# Fitting an antibody to a charged, loop-rich surface

How can a binder satisfy charges of both signs while covering the aromatic rings among them? That is the problem posed by this site on a CDGSH iron-sulfur domain-containing protein from Flavobacterium. Burying a charged group strips away its water, a cost that well-placed partners must repay.

Target sequence: MSKTKLTVTKNGFIKIDGDFEIVDQEGKVYDLQGRTALGLCRCGLSANKPFCDGAHRNGFEHEPTAFDLPPMKAK

Starting antibody Fv: VH: QITLKESGPTLVKPTQTLTLTCTVSGFSLTNYQVHWIRQPPGKALEWLGVIFTDDQKNYNAAFMSRLTITKDNSKNQVVLTMNNMDPVDTATYYCARYDIFVFSDDYWGQGTLVTVSS VL: DIQMTQSPSSLSASVGDRVTITCKASQDVSIEFAWYQQKPGKAPKLLIYDVYYRHTGVPDRFSGSGYGTDFTFTISSLQPEDIATYFCQQAFSGTLTFGQGTKLEIK

Predicted complex (target, then binder):
Amino acid sequence: MSKTKLTVTKNGFIKIDGDFEIVDQEGKVYDLQGRTALGLCRCGLSANKPFCDGAHRNGFEHEPTAFDLPPMKAK
Amino acid sequence: QITLKESGPTLVKPTQTLTLTCTVSGFSLTNYQVHWIRQPPGKALEWLGVIFTDDQKNYNAAFMSRLTITKDNSKNQVVLTMNNMDPVDTATYYCARYDIFVFSDDYWGQGTLVTVSS
Amino acid sequence: DIQMTQSPSSLSASVGDRVTITCKASQDVSIEFAWYQQKPGKAPKLLIYDVYYRHTGVPDRFSGSGYGTDFTFTISSLQPEDIATYFCQQAFSGTLTFGQGTKLEIK
Repeated sequence: MSKTKLTVTKNGFIKIDGDFEIVDQEGKVYDLQGRTALGLCRCGLSANKPFCDGAHRNGFEHEPTAFDLPPMKAK
Repeated sequence: QITLKESGPTLVKPTQTLTLTCTVSGFSLTNYQVHWIRQPPGKALEWLGVIFTDDQKNYNAAFMSRLTITKDNSKNQVVLTMNNMDPVDTATYYCARYDIFVFSDDYWGQGTLVTVSS
Repeated sequence: DIQMTQSPSSLSASVGDRVTITCKASQDVSIEFAWYQQKPGKAPKLLIYDVYYRHTGVPDRFSGSGYGTDFTFTISSLQPEDIATYFCQQAFSGTLTFGQGTKLEIK
């Protein structure tokens, strides 16, 4: 019943915490070795994509503030 | 067992170049970053820099003009080179494994004290 | 550079006491923040990462809290083996920085 939490960090990664699976574009699963928390790259510079490796510290800037997405269209 | 061990000279004269080697075991340098950190006697830890798994580097701005970090993945070695040593550079020098999943230095070498004096 | 200022610089407490150490960052470091333990003559040991999470093998009596600029490290019931210097660290900026340390003694 727990929700997986994704936190967008200032100048940094998306932290994922919870019960989740990561797959590549062909549907193959990354073996997380039992990890339930990790960071995904937002800066595009990680040497270990898709995982954050701290490369964002060298100049990536973003101040994330939550906002409402546009409404979904009714069908 | 994960280990890191710093080796190199323990006494260096002012203006000389320091070269320290970190020999690692129990993990691959293709999978983990290595950081260099030093601690002057009785003072706070100072982060010197990092070598990433793809050989990119990031250095503390205060030292970047005289600091070089390189590695040889096949030899399990990371090398710190620091030019133009000064007595204020006297410190214990550590190499540490950086785990990107905890964003912290999770295993440290025992450290080596480097004294800079005439 | 982001300056990390710890309080107090030293403290003395009895076995079983609750111990609290604070760390203030000179600017917002979000959650990219850790606590280390260093015993005399030894390398630092990671205790707490990302403000709240205990590293593998770290006892439940160690905990962390905070966000942004103000961080707190707590030992809920001090044990004899906890004699050490404790350091905070930010990993938010391109140059990682540590606090000056807090020397903890048991009386």

Structures and outcomes here are all model predictions, so experiments might show something different. Residues are numbered sequentially along each chain, and the binder's are marked heavy or light. Each mutant is compared with the baseline, the best design so far.

## Heavy T53L

Q: Heavy Thr53, in CDR-H2, hydrogen-bonds to target Asn48. True or false: T53L changes predicted binding very little.

A: False; predicted binding deteriorates, and threonine stays. The mutant's geometry is uncertain, but leucine has no hydroxyl to offer the target's amide, which may explain the loss.

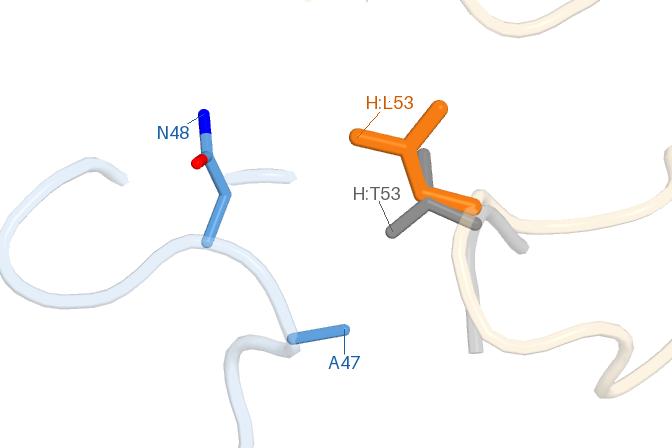
Heavy T53L near target Ala47 and Asn48, with the old side chain gray, the new one orange and target residues blue. In every panel, a dashed line is a polar contact in that particular model; the discussion ignores those that don't recur across predictions.

## Heavy Q56R

Q: Heavy Gln56, in CDR-H2, makes no lasting contact with the target. With Q56R, would the modelled complex be more or less stable?

A: More stable, and this mutant becomes the baseline. Arginine hydrogen-bonds to the backbone of target Leu45 and forms a salt bridge with target Asp53, while light Glu32 gains packing against target His56. A long, positive side chain probably suits this loop because it can reach the oxygens there.

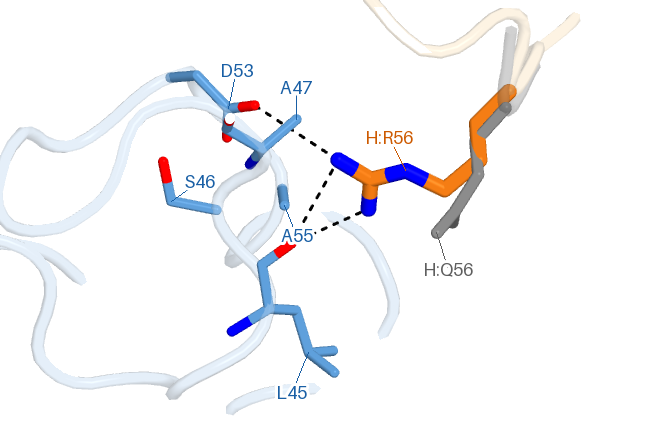
Heavy Q56R with target Leu45, Ser46, Ala47, Asp53 and Ala55.

## Heavy R56N

Q: Heavy Arg56 now links target Leu45 and Asp53. How does R56N stack up against the baseline on predicted binding?

A: Behind it, so arginine remains. Asparagine holds neither contact, presumably because it is short and uncharged.

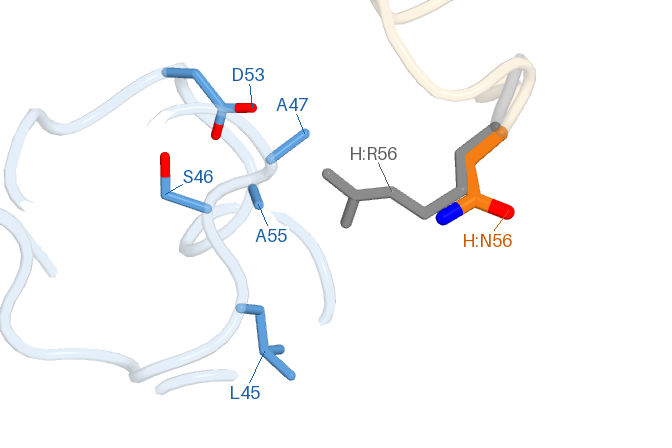
Heavy R56N beside target Leu45, Asp53 and their neighbours.

## Heavy F101Q

Q: Heavy Phe101, in CDR-H3, rests against target Arg35 and Phe51. Is the F101Q mutant predicted to bind more strongly?

A: No, it appears to bind more weakly and is set aside. No reliable arrangement emerges for it, but a flexible amide is plausibly a poor substitute for a broad ring against arginine and phenylalanine.

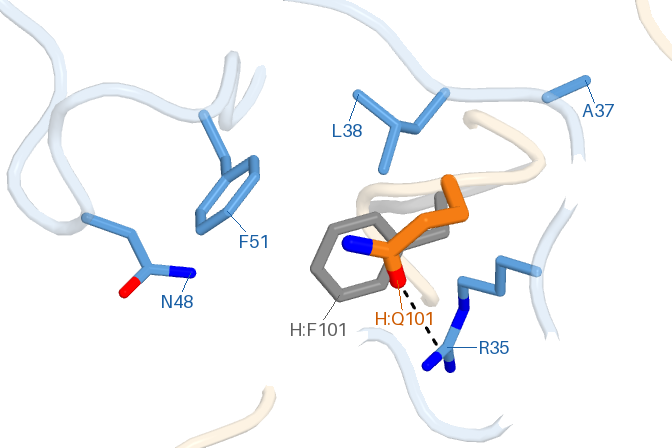
Heavy F101Q with target Arg35, Ala37, Leu38, Asn48 and Phe51.

## Light Y49I

Q: Light Tyr49, a framework residue, only grazes target Lys15. Does Y49I improve predicted binding?

A: No, it makes it worse, and tyrosine is kept. Isoleucine cannot be placed with confidence, and so faint an original contact explains little. The ring may help support the neighbouring binding loops.

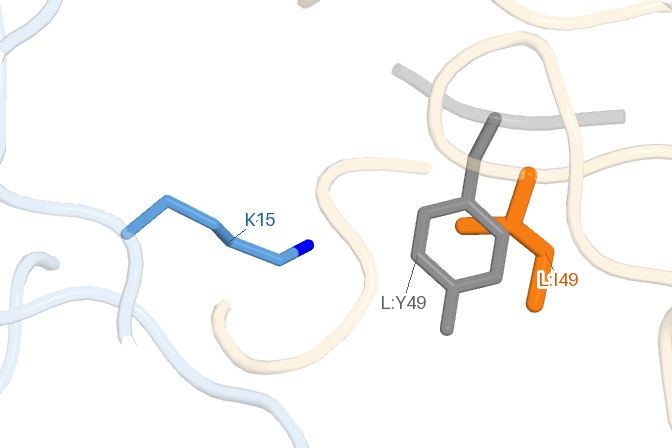
Light Y49I beside target Lys15.

## Light D28E

Q: Light Asp28, in CDR-L1, forms a salt bridge with target Lys10 and lies near the like charge of target Glu63. True or false: D28E changes predicted binding very little.

A: False; predicted binding falls, and the baseline stands. Where the glutamate sits is unclear. Since the charge is unchanged, its extra length may position the acid less well between an attractive neighbour and a repulsive one.

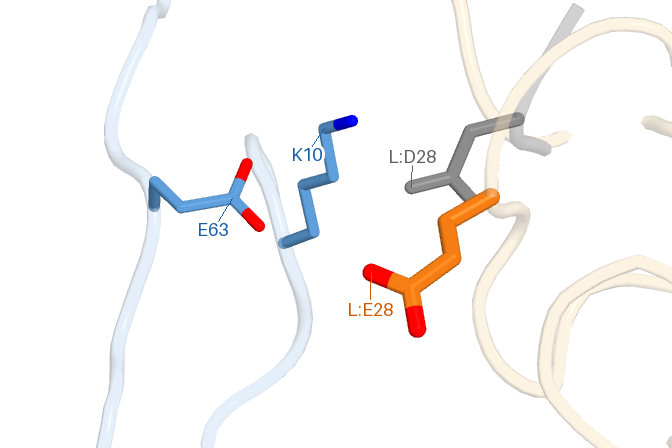
Light D28E with target Lys10 and Glu63.

## Light S93I

Q: Light Ser93, in CDR-L3, has only glancing contact with target Arg57. If S93I went into the binder, would the modelled complex be more or less stable?

A: Less stable, so serine stays. The structure is too uncertain to show why, though a branched, nonpolar side chain may fit poorly at this polar edge.

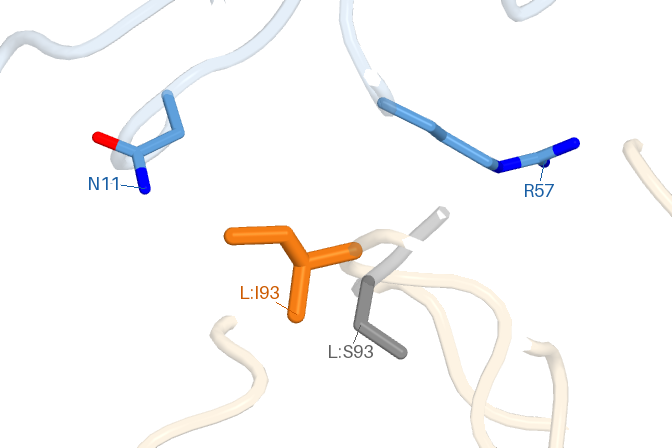
Light S93I near target Asn11 and Arg57.

## Light G94K

Q: Light Gly94, also in CDR-L3, just brushes target Arg57. How does G94K compare with the baseline on predicted binding?

A: It comes out ahead and is carried forward. Lysine only skims target Arg57 and Asn58, and light Glu32 loses its packing against target His56, so the contacts do not explain the gain. Replacing glycine might make the loop less floppy.

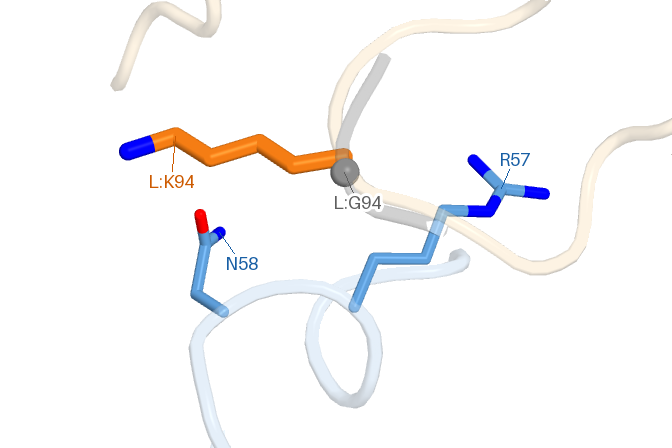
Light G94K with target Arg57 and Asn58.

## Light D50G

Q: Light Asp50, in CDR-L2, makes a salt bridge with Lys15 on a target strand. Is the D50G mutant predicted to bind more strongly?

A: No, it appears weaker, and aspartate is retained. Glycine makes no consistent contact, and heavy Phe103 loses its packing against target Cys52. Light Tyr53 gains a hydrogen bond to target Lys15, but a neutral partner apparently cannot make up for the lost charge pair.

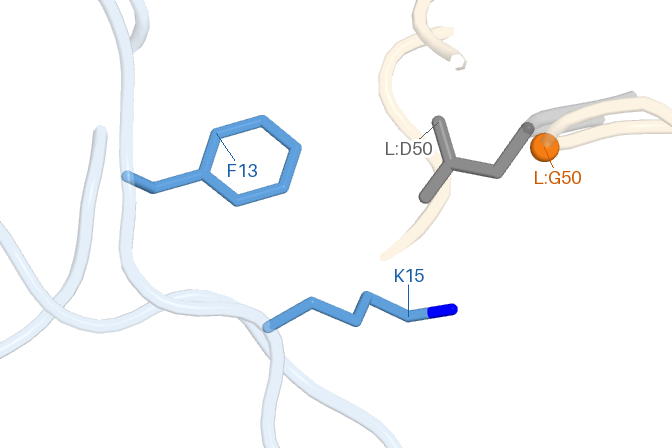
Light D50G near target Phe13 and Lys15.

## Light F92Y

Q: Light Phe92, in CDR-L3, lies against target Lys10 and Asn11. Does F92Y improve predicted binding?

A: No, it is roughly neutral, and the baseline keeps phenylalanine. Tyrosine packs against target Asn11 and hydrogen-bonds to it, but gives up target Lys10. Elsewhere, light Glu32 loses its salt bridge to target Arg57, and light Asp28 is no longer close to target Glu63. The gains and losses may simply cancel.

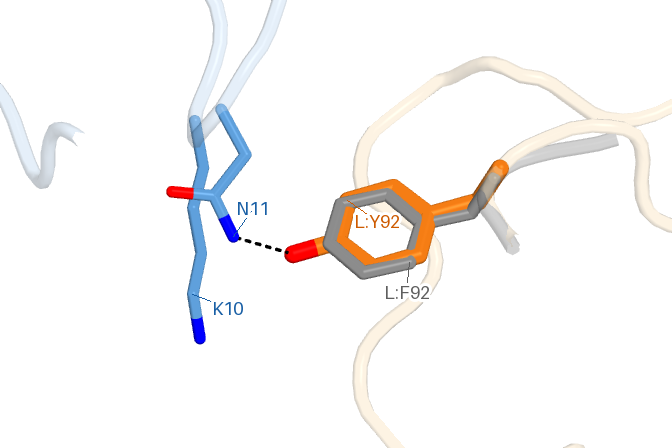
Light F92Y with target Lys10 and Asn11.

## Heavy F101E

Q: The ring of heavy Phe101 contacts target Phe51 and the positively charged target Arg35. True or false: F101E changes predicted binding very little.

A: False; predicted binding deteriorates, and the change is dropped. Glutamate packs against target Arg35, and both it and heavy Asp99 form salt bridges to that residue. However, the contact with target Phe51 disappears, as does that between heavy Ile100 and target Asn48. Taken with F101Q, this suggests that aromatic packing is worth more here than polar pairing.

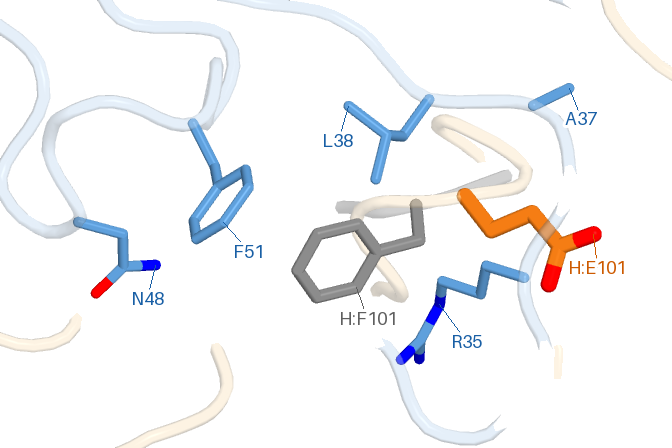
Heavy F101E beside target Arg35, Phe51 and nearby residues.

## Light S30H

Q: Light Ser30, in CDR-L1, sits at the fringe of target Thr9 and Lys10. Would S30H make the modelled complex more or less stable?

A: Far less stable, so serine remains. Histidine packs against target Lys10, and light Asp28 is no longer near target Glu63, but light Ile31 loses contact with target Phe13. The larger side chain may push the loop out of its close fit.

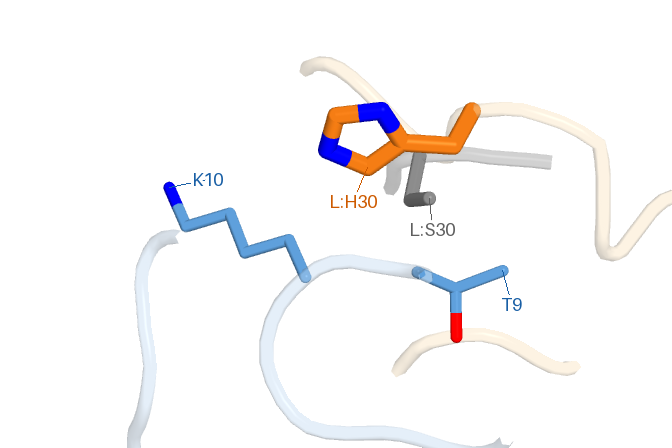
Light S30H with target Thr9 and Lys10.

## Heavy F103N

Q: Heavy Phe103, in CDR-H3, nestles against target Phe13 and Cys52. How does F103N stack up against the baseline on predicted binding?

A: Ahead of it, making this mutant the new baseline. Asparagine hydrogen-bonds to target Arg57, and heavy Ile100 takes over the packing against target Cys52. A smaller, more polar residue may suit the nearby charge and let the loop settle.

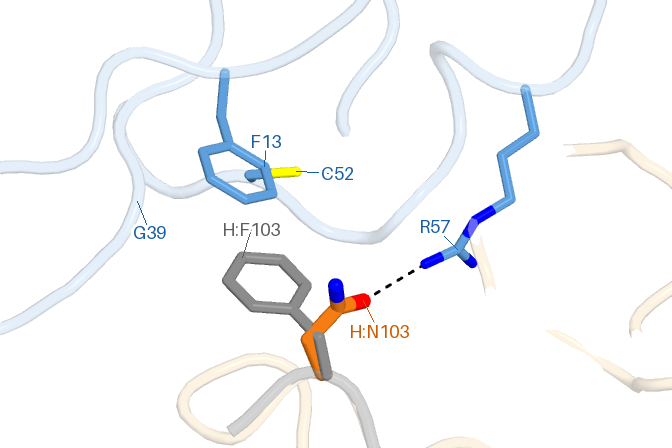
Heavy F103N with target Phe13, Gly39, Cys52 and Arg57.

## Light D28L

Q: Light Asp28 still pairs with target Lys10, close to target Glu63. Is the D28L mutant predicted to bind more strongly?

A: No, it appears to bind more weakly, and aspartate stays. Leucine leans on target Lys10 but cannot form a salt bridge, which seems to outweigh any relief from repulsion. Alongside D28E, this suggests that both charge and length matter.

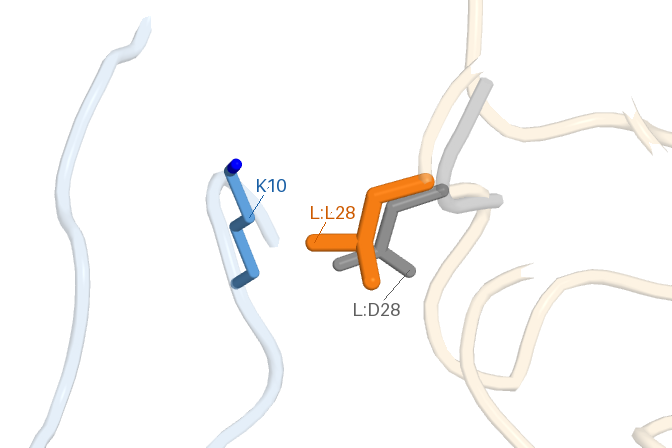
Light D28L beside target Lys10.

## Light E32D

Q: Light Glu32, in CDR-L1, packs against target Phe13, hydrogen-bonds to target His56 and forms a salt bridge with target Arg57. Does E32D improve predicted binding?

A: No, it makes it far worse, and glutamate is kept. Aspartate retains only a faint contact with target Phe13. Being one methylene shorter, it probably cannot deliver its charge to the target helix that carries His56 and Arg57.

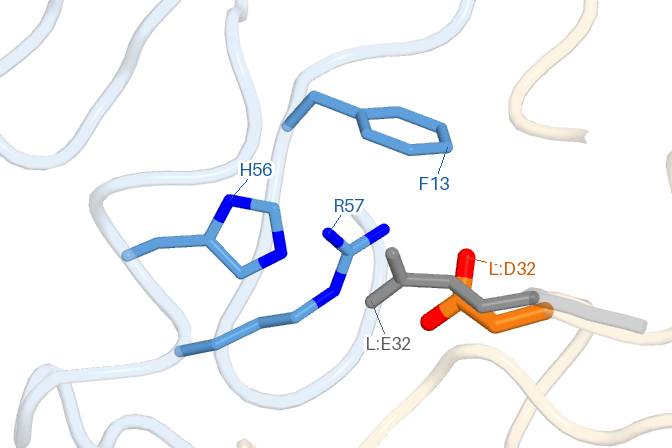
Light E32D with target Phe13, His56 and Arg57.

## Heavy N103H

Q: Heavy Asn103 hydrogen-bonds to target Arg57. True or false: compared with the baseline, N103H changes predicted binding very little.

A: True, and asparagine stays in place. Histidine trades that hydrogen bond for packing against target Phe13. The bond itself therefore looks dispensable, and what may count is that both residues are smaller and more polar than phenylalanine.

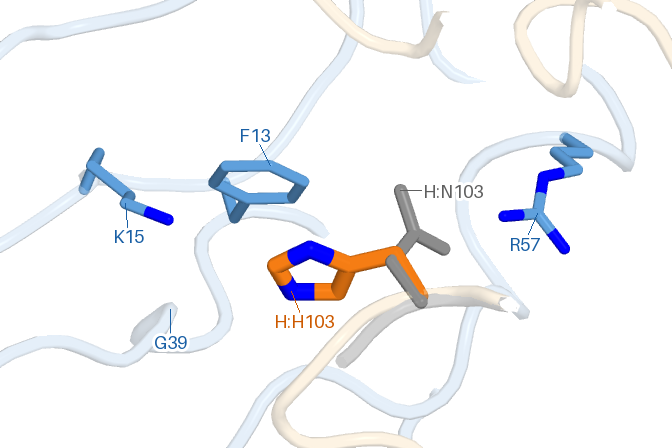
Heavy N103H near target Phe13, Lys15, Gly39 and Arg57.

## Heavy R56K

Q: Heavy Arg56 engages the backbone of target Leu45 and the charge of target Asp53. With R56K, would the modelled complex be more or less stable?

A: About equally stable, so arginine is retained. Lysine keeps the backbone hydrogen bond without the salt bridge. Since glutamine and asparagine both do worse, the likely requirement is a long, positive donor that reaches the target backbone.

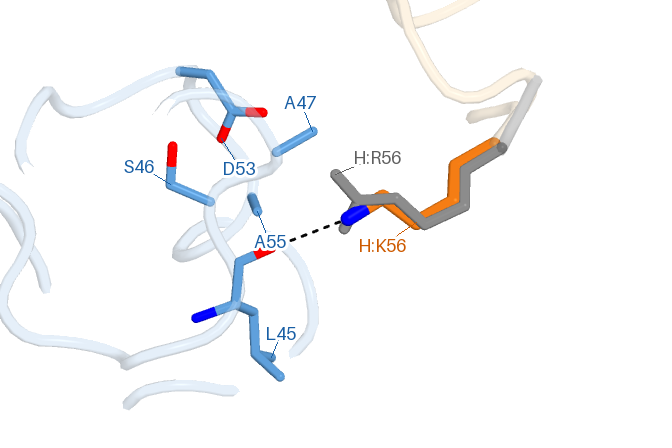
Heavy R56K with target Leu45, Ser46, Ala47, Asp53 and Ala55.

## The resulting design

The best design carries heavy Q56R, heavy F103N and light G94K. It is predicted to bind far better than the start, with moderate confidence in the modelled interface.

Final sequence: VH: QITLKESGPTLVKPTQTLTLTCTVSGFSLTNYQVHWIRQPPGKALEWLGVIFTDDRKNYNAAFMSRLTITKDNSKNQVVLTMNNMDPVDTATYYCARYDIFVNSDDYWGQGTLVTVSS VL: DIQMTQSPSSLSASVGDRVTITCKASQDVSIEFAWYQQKPGKAPKLLIYDVYYRHTGVPDRFSGSGYGTDFTFTISSLQPEDIATYFCQQAFSKTLTFGQGTKLEIK

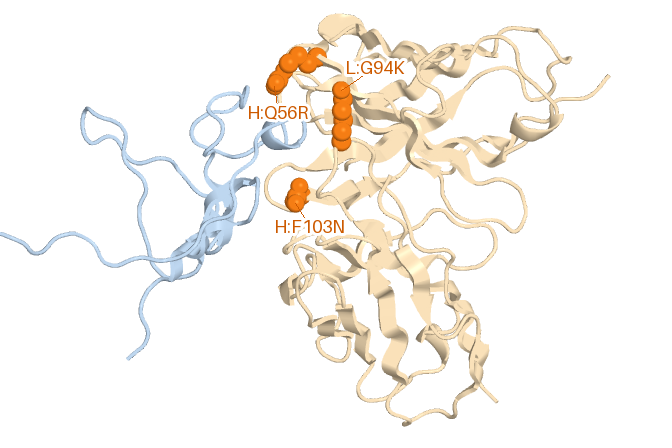
The whole final complex, with the target pale blue, the binder pale orange and side chains that differ from the start as orange spheres.

## What this target wants from a binder

The predictions favor light-chain acids matched to the target's basic residues: light Glu32 for target His56 and Arg57, light Asp28 for target Lys10, and light Asp50 for target Lys15. Target Arg57 is a hub, also hydrogen-bonding to heavy Tyr98, heavy Asn103 and the backbone of light Ala91.

On the heavy chain, they favor arginine or lysine at 56 to reach target Leu45, phenylalanine at 101 against target Arg35 and Phe51, and asparagine or histidine at 103. Heavy Gln33, Phe52 and Ile100 gather around target Asp53, though no mutant tests them. Light 92 accepts phenylalanine or tyrosine, and light 94 does better with lysine than glycine for reasons that remain unclear.

The largest predicted losses come from shortening light Glu32 and enlarging light Ser30 to histidine. The predictions also argue against lengthening light Asp28, removing the acid at light 28 or 50, trading heavy Phe101 for an amide or acid, and putting branched, nonpolar side chains at heavy 53, light 49 or light 93. On this surface, a complementary charge seems to help most when it has suitable reach and leaves useful packing intact.